# Reviewing a nanobody against a bacterial DUF488 family protein

A glutamate near the end of a helix stands out in this site on the target, a bacterial DUF488 family protein. The starting nanobody gathers around it, laying aromatic rings against the residue and making hydrogen bonds to its backbone.

Target sequence: MTDIRIKRIYEDAAESDGYRALVDRLWPRGISKDRAQLDEWAKDLSPSDEMRKEFGHDEDAWPHFQKAYRQHLTAKACQERMRELLEAAGDGALTLLFAAKNEERNNAIVLKDALEDMKSP

Starting nanobody: QVQLQESGGGLVQPGGSLRLSCAASGFTISKSSAYWVRQAPEKGLEWVSTIYRDGSIKYYKDSVKGRFTVSRDNAKNTLYLQMNSLKPEDAAQYYCATYIPSPDGGKFYRGQGTQVTVSS

Predicted complex (target, then binder):
Amino acid sequence: MTDIRIKRIYEDAAESDGYRALVDRLWPRGISKDRAQLDEWAKDLSPSDEMRKEFGHDEDAWPHFQKAYRQHLTAKACQERMRELLEAAGDGALTLLFAAKNEERNNAIVLKDALEDMKSP
Amino acid sequence: QVQLQESGGGLVQPGGSLRLSCAASGFTISKSSAYWVRQAPEKGLEWVSTIYRDGSIKYYKDSVKGRFTVSRDNAKNTLYLQMNSLKPEDAAQYYCATYIPSPDGGKFYRGQGTQVTVSS
């Protein structure tokens, strides 16, 4: 079963990260492709620009962002892409990379929870 | 133009062996992680094996461990799945797949598949 993790993209890449997928819509500032060592840029699984802007304007928006982003991820196209992420990682680690400083309230946490639900129908 | 072409399927008796090939063109297979999935009739896609970019890290579905080996020949730009001790439950259409990044995201590529049939 895939071991799903989250990690800030600014931390050094490690082999233990397994399959490394960036889940932000915008490319992180100051990170080269060589440093990122991405297996995938899962831009199509990231929150919409509208969701991202609403969350960034209001710190109390976290519960609403979680709900809106979870709903977005239920789309058939998103579900298929999520299955592809799990297949690419196999039984190894899947590390969801993100740029946000808040490691407890970010898009990667929401996507991780959705992927965990997919593993355990 | 990126393409993946699977071959090597066929009919084999239980306990037999097959080697599947996945020829890559339009990109360098060693630059990407790659994986094998299979689909039996009336079933969903099932993950089988993954080989990472560096080629030394490999994962297998529990039911195929010790029987299947994923490998890559960089000179031939080709991914392989050696299947030994085949069982009836291994019969399926087998696909190889990879993700190829681009400046504005990327795309998964999957071949047309090759059929493996196991019958006594």

That glutamate is target E87, and its helix leads into a loop at G90, D91 and G92. The target's G18, Y19 and acidic pair D39 and E40 lie in the same site. Numbering runs sequentially along each chain and follows no antibody scheme.

Every structure, and every verdict on whether binding improves, weakens or holds, is computed rather than measured. Each candidate is compared with the parent, the best design up to that point.

## T to Q at position 50

With T to Q at position 50, the candidate scores far below the parent. In CDR2, binder T50 hydrogen-bonds to the backbone of target E87. Glutamine is also polar but longer, and may not fit so close to the helix. No reliable complex is predicted, so this remains an inference.

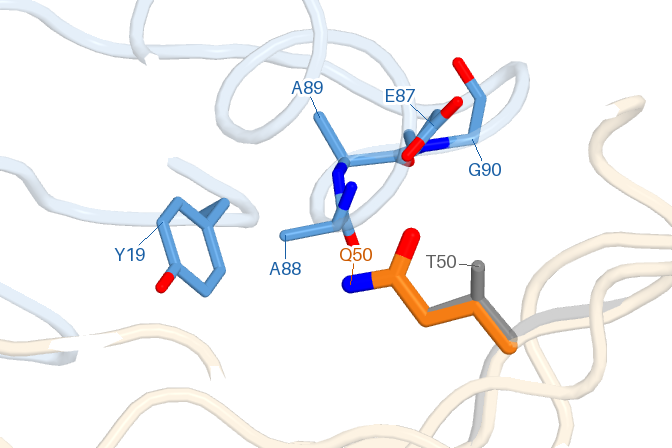
T to Q at position 50 is overlaid on the parent's pose, with the old side chain gray, the new one orange and target Y19 and E87 through G90 blue. Here and below, any dashes link polar atoms that lie close in one sampled model; the text counts only contacts that most of the models share.

## Y to V at position 52 and Y to A at position 59

Pairing Y to V at position 52 with Y to A at position 59 ranks lower. Binder Y52 rests on target G18 and bonds to the backbone of Y19 and A89, whereas valine meets D39. Alanine gives up binder Y59's contact with target D91 and G92. New backbone bonds form elsewhere, but those to target E87 disappear. Shrinking either CDR2 ring could account for the drop.

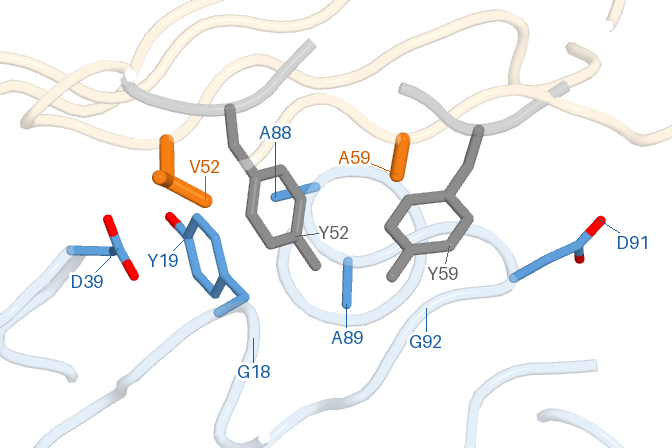
Y to V at position 52 and Y to A at position 59 appear with target G18, Y19, D39, A89, D91 and G92.

## Y to K at position 35 and R to T at position 53

A much weaker binder is expected from Y to K at position 35 with R to T at position 53. In the parent, CDR1's Y35 lies against target E87 and A88, while CDR2's R53 forms a salt bridge with target D39 and bonds to the Q37 backbone. The candidate cannot be placed reliably, and the costs of losing the ring and the salt bridge cannot be separated.

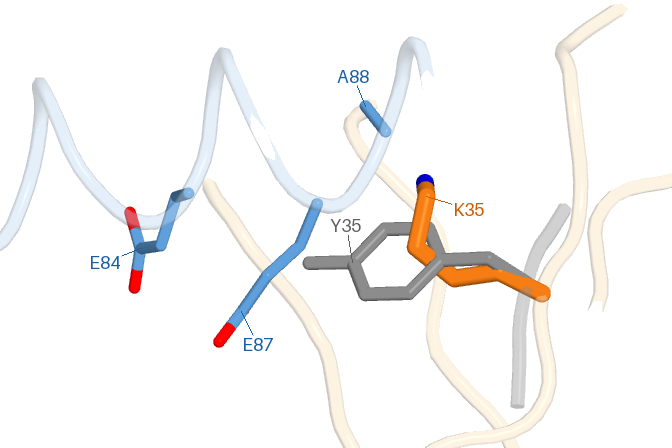
Y to K at position 35 is superimposed on the parent's pose beside target E84, E87 and A88.

## F to V at position 108

The edit F to V at position 108 scores above the parent and is carried forward. Both side chains at this CDR3 position touch target E84. Binder Y99 gains contact with target D39, while the binder's backbone bonds to target Y19 and Q37 are lost. The smaller residue may let the surfaces settle together, but the contacts do not clearly explain the gain.

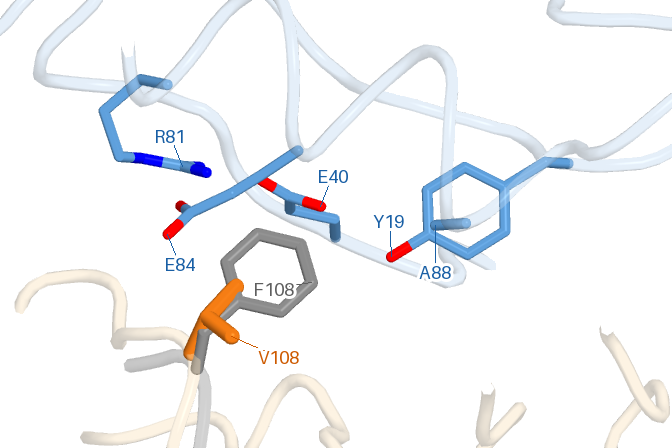
F to V at position 108 is shown with target Y19, E40, R81, E84 and A88.

## Y to L at position 35 and Y to T at position 59

Together, Y to L at position 35 and Y to T at position 59 are computed to be strongly unfavorable. They remove the rings that meet target E87 and A88 on the helix and D91 and G92 in the loop. Leucine is hydrophobic but lacks tyrosine's flat face and hydroxyl. No dependable pose emerges, and this pair alone cannot assign the blame.

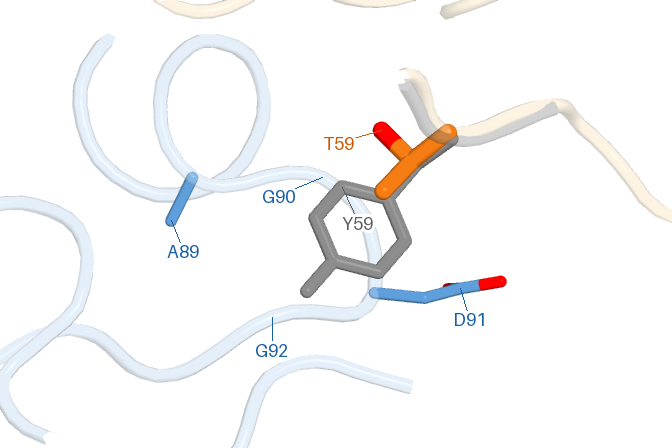
Y to T at position 59 is laid over the parent's pose near target A89 through G92.

## Y to G at position 35

On its own, Y to G at position 35 ranks far lower. Glycine leaves no side chain to cover target E87 and A88, and the binder's placement becomes uncertain. The tyrosine's packing probably matters, although glycine's flexibility may also unsettle the nanobody.

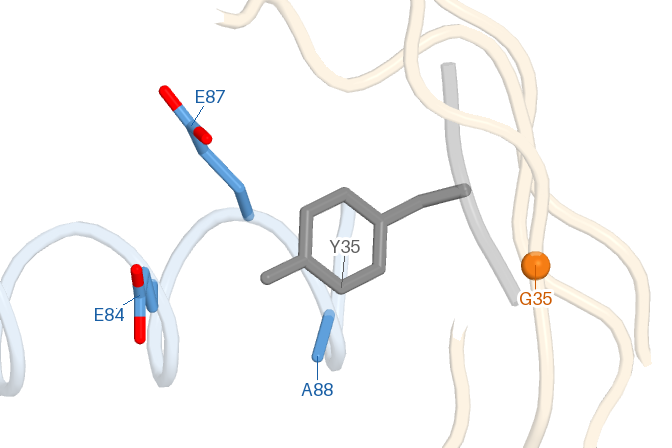
Y to G at position 35 is drawn against target E84, E87 and A88.

## Y to F at position 99 and P to D at position 103

The candidate carrying Y to F at position 99 and P to D at position 103 scores far below the parent. In CDR3, Y99 contacts target D39 and E40 and bonds to the W41 backbone, while binder P103 only grazes W41. Phenylalanine lacks the hydroxyl, and aspartate adds negative charge near an acidic surface. Either could explain why no convincing complex is predicted.

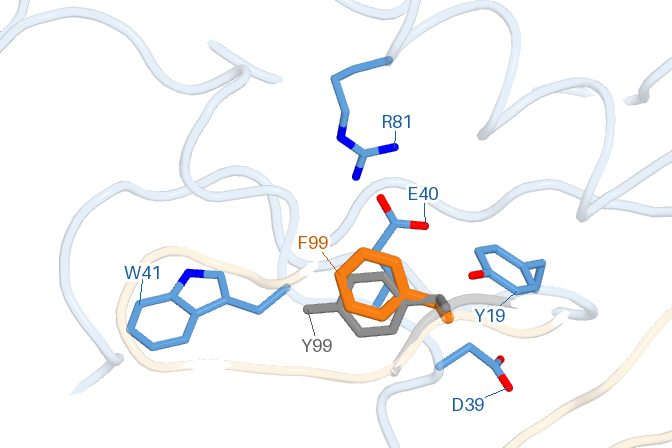
Y to F at position 99 appears among target Y19, D39, E40, W41 and R81.

## Y to H at position 52 and Y to T at position 59

Combining Y to H at position 52 with Y to T at position 59 ranks higher, and both edits enter the parent. The pose shifts. Histidine trades tyrosine's bond to the target A89 backbone for bonds to D39 and the G18 backbone, and lies against G18, Y19 and D39. Binder T59 makes no lasting contact.

Binder S33 and Y35 gain hydrogen bonds to target D39 and E87 respectively, while binder W47 leaves E87. The compact histidine plausibly drives the gain, but it is not tested alone.

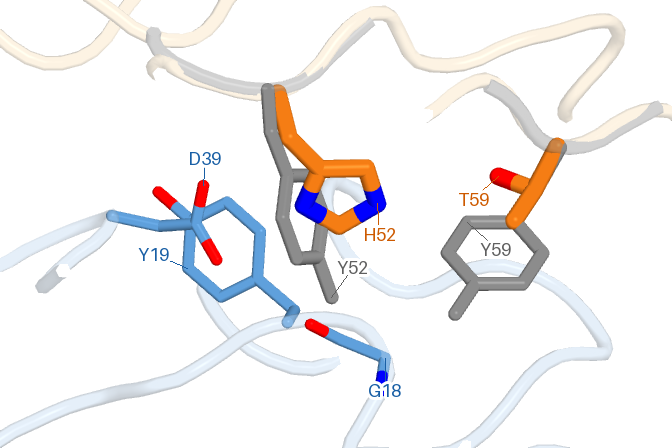
Y to H at position 52 and Y to T at position 59 are shown with target G18, Y19 and D39, the old binder overlaid on the new pose.

## Y to I at position 35

Predicted affinity is much lower after Y to I at position 35. The parent's tyrosine now hydrogen-bonds to target E87 as well as covering E87 and A88. Isoleucine cannot make that bond, and its branched shape probably substitutes poorly for a ring. The candidate has no trustworthy pose.

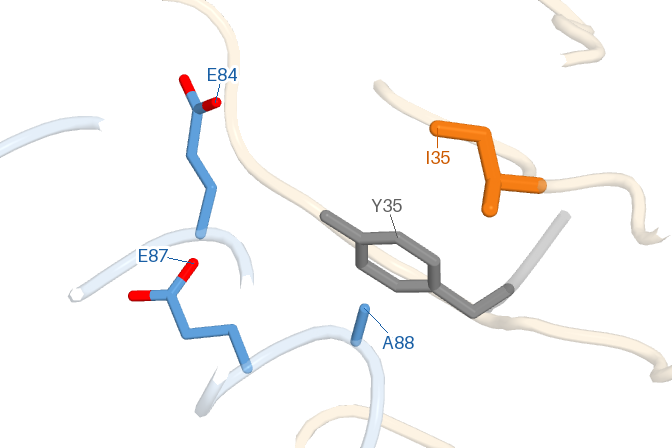
Y to I at position 35 is seen beside target E84, E87 and A88.

## Y to P at position 35 and Y to W at position 99

Making Y to P at position 35 alongside Y to W at position 99 ranks far lower. Proline scarcely reaches target A88 and loses E87, as does binder V37. Tryptophan rests on target E40 and W41 but lacks tyrosine's bond to the W41 backbone. Each edit removes a hydrogen bond, so both may contribute.

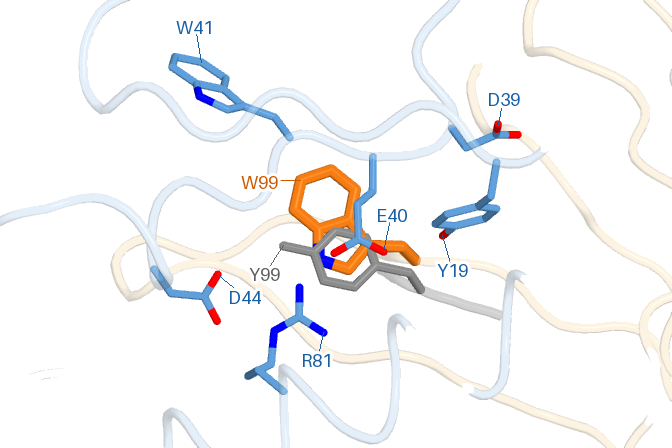
Y to W at position 99 is displayed with target Y19, D39, E40, W41, D44 and R81.

## H to I at position 52 and G to T at position 105

With H to I at position 52 and G to T at position 105, the candidate is expected to be a stronger binder and becomes the parent. Isoleucine stays against target G18 and Y19 without histidine's hydrogen bonds, which suggests that nonpolar packing suffices here. In CDR3, G105 brushes target D44, while threonine finds no regular partner.

Binder R53 gains a bond to the target G18 backbone but approaches the like-charged R20, and binder Y35 loses its bond to target E87. These mixed changes do not single out either edit.

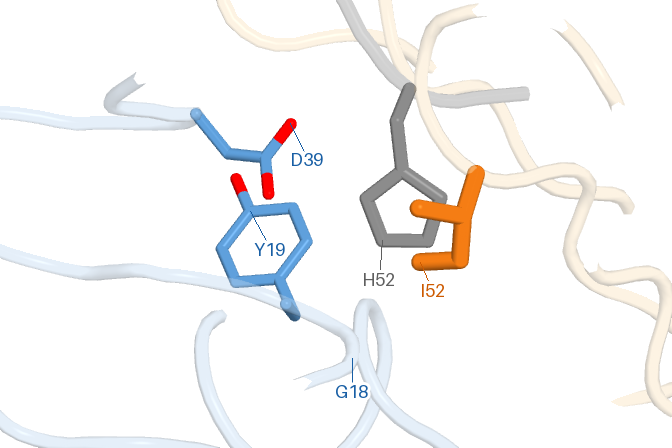
H to I at position 52 is pictured with target G18, Y19 and D39.

## V to F at position 108

The reversal, V to F at position 108, scores below the parent. Phenylalanine touches target E40 and A88 in addition to E84, and binder Y35 regains its bond to target E87. The extra contacts do not explain the decline, but both directions of this swap favor valine, which stays.

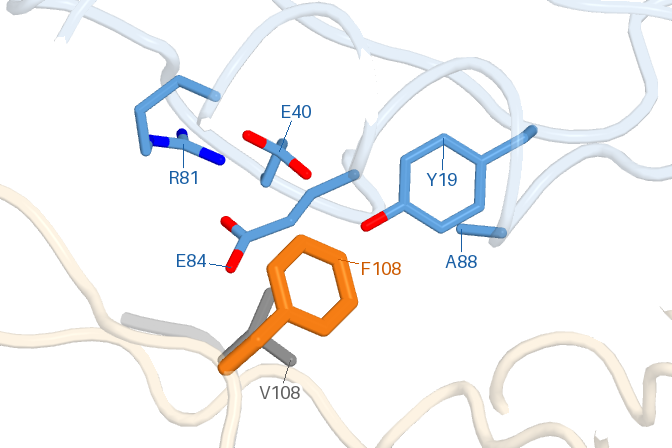
V to F at position 108 is set among target Y19, E40, R81, E84 and A88.

## I to R at position 52 and Y to F at position 99

The pair I to R at position 52 and Y to F at position 99 is computed to be highly unfavorable. Arginine puts a long, charged chain where isoleucine meets target G18 and Y19, and phenylalanine has no hydroxyl for the target W41 backbone. The pose is unresolved. Both candidates with F99 fare badly, though each carries another edit.

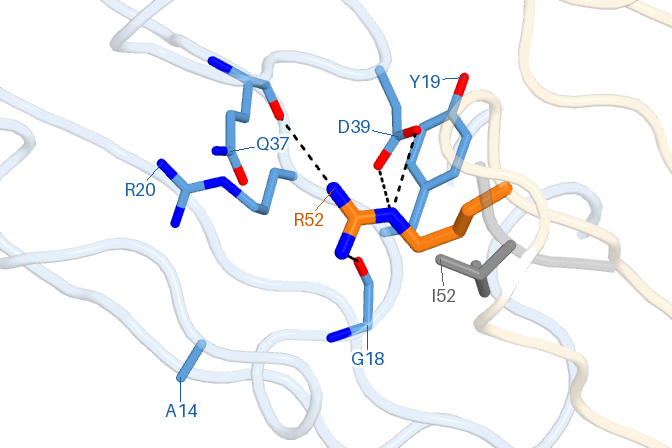
I to R at position 52 is shown near target A14, G18, Y19, R20, Q37 and D39.

## T to I at position 50

Changing T to I at position 50 gives a far lower predicted affinity. In this parent, T50 bonds to the backbone of target A88. Isoleucine keeps the branching but adds bulk and loses the hydroxyl, and no credible placement results. Taken with the glutamine candidate, this suggests a need for a small hydrogen-bond donor.

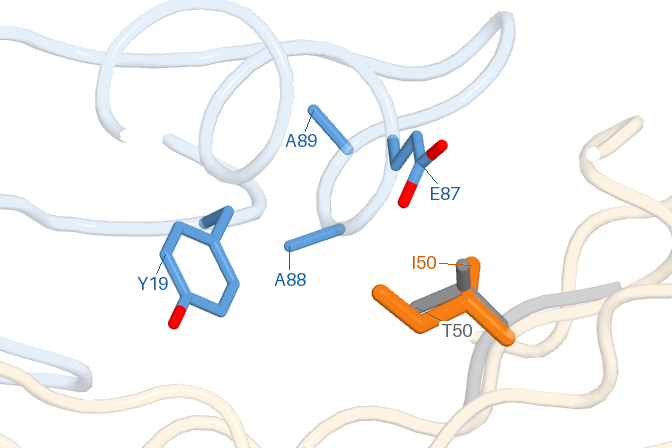
T to I at position 50 is overlaid on the parent's pose by target Y19, E87, A88 and A89.

## I to T at position 52 and V to K at position 108

A candidate with I to T at position 52 and V to K at position 108 ranks far lower. The edits replace nonpolar residues that meet target G18 and Y19, and E84, respectively. Lysine might seem a natural partner for E84, but there is no reliable model to show such a pairing. Lost hydrophobic packing at either position could be responsible.

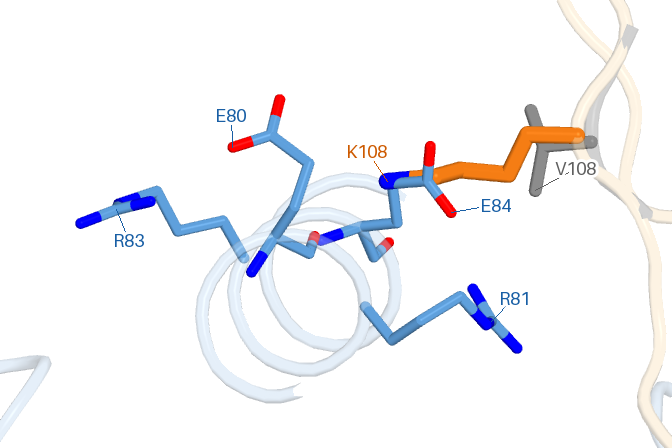
V to K at position 108 is superimposed on the parent's pose with target E80, R81, R83 and E84.

## T to Y at position 59

The edit T to Y at position 59 is computed to be favorable and is kept. Threonine hardly reaches target A89, whereas tyrosine spans G18 and G92 and bonds to the A93 backbone. The starting tyrosine lies on target D91 and G92 without that bond, so the same residue plays a different role in the changed interface.

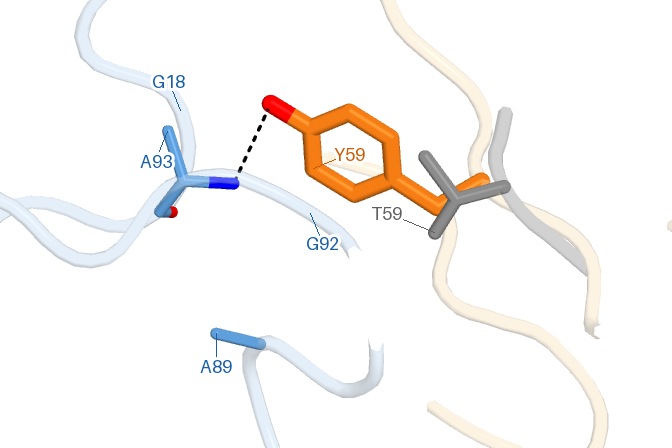
T to Y at position 59 appears with target G18, A89, G92 and A93.

## Y to F at position 59

After Y to F at position 59, the candidate scores far below the parent. The ring still meets target G18 but loses G92 and the A93 backbone bond, and binder I52 moves from target G18 to D39. Only a hydroxyl is removed, so its bond probably helps hold CDR2 in place.

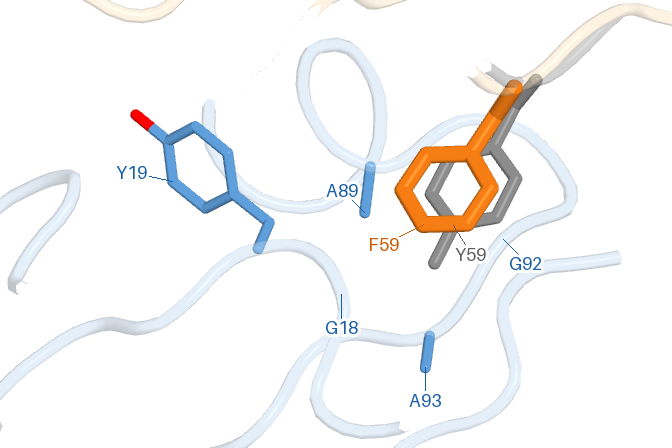
Y to F at position 59 is drawn with target G18, Y19, A89, G92 and A93.

## D to Q at position 104

Predicted affinity is essentially unchanged by D to Q at position 104, and the parent is retained. Either side chain at this CDR3 position only skims target K43, so the charge appears to matter little.

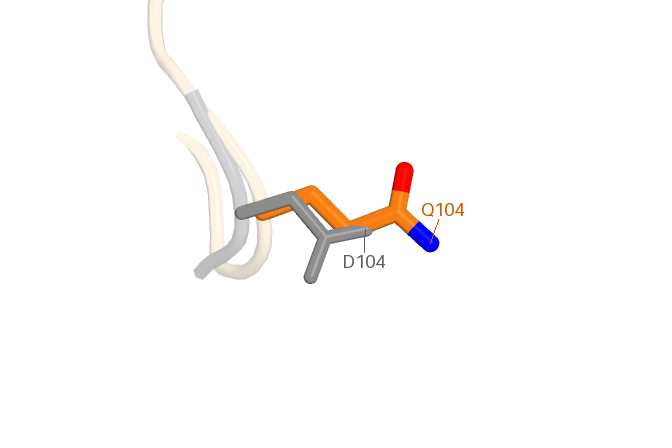
D to Q at position 104 is shown with no target residue near enough to draw.

## The resulting design and what the target wants

The best design carries Y to I at position 52, G to T at position 105 and F to V at position 108. It ranks far higher than the start, and its interface is predicted with confidence.

Final nanobody: QVQLQESGGGLVQPGGSLRLSCAASGFTISKSSAYWVRQAPEKGLEWVSTIIRDGSIKYYKDSVKGRFTVSRDNAKNTLYLQMNSLKPEDAAQYYCATYIPSPDTGKVYRGQGTQVTVSS

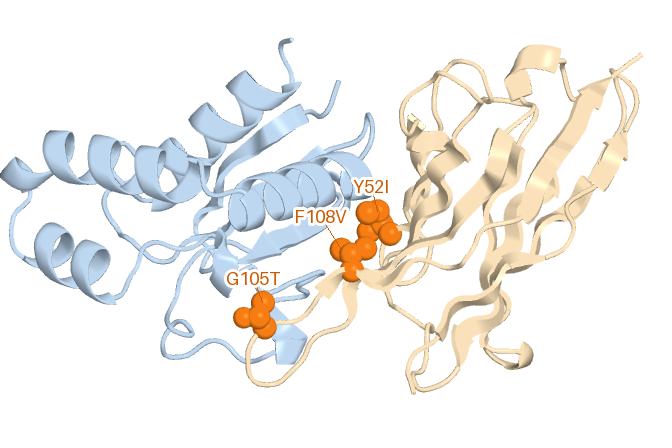
The whole final complex shows the target in pale blue, the binder in pale orange and the side chains that differ from the start as orange spheres.

The predictions favor a binder that offers hydroxyl groups to the target's backbone: binder T50 to target A88, binder Y59 to target A93 and, less certainly because it is never edited alone, binder Y99 to target W41. They also favor tyrosine at binder position 35, covering target E87 and A88. Every candidate that replaces it ranks far lower.

Around these anchors, the preferred binder residues are compact and nonpolar: valine at 108 against target E84 and, on evidence from paired edits, isoleucine at 52 against target G18 and Y19. Binder W47 covers target G90 and D91. Binder R53 and R110 form modelled salt bridges with target D39 and E87 respectively, though their separate contributions are untested.

The predictions argue against enlarging binder position 50, removing the ring at 35, stripping the anchoring hydroxyls or returning phenylalanine to 108. Although the site is acidic, every candidate that introduces lysine or arginine, always alongside another edit, scores far below its parent. Shape and well-placed backbone hydrogen bonds appear to be better guides here than charge alone.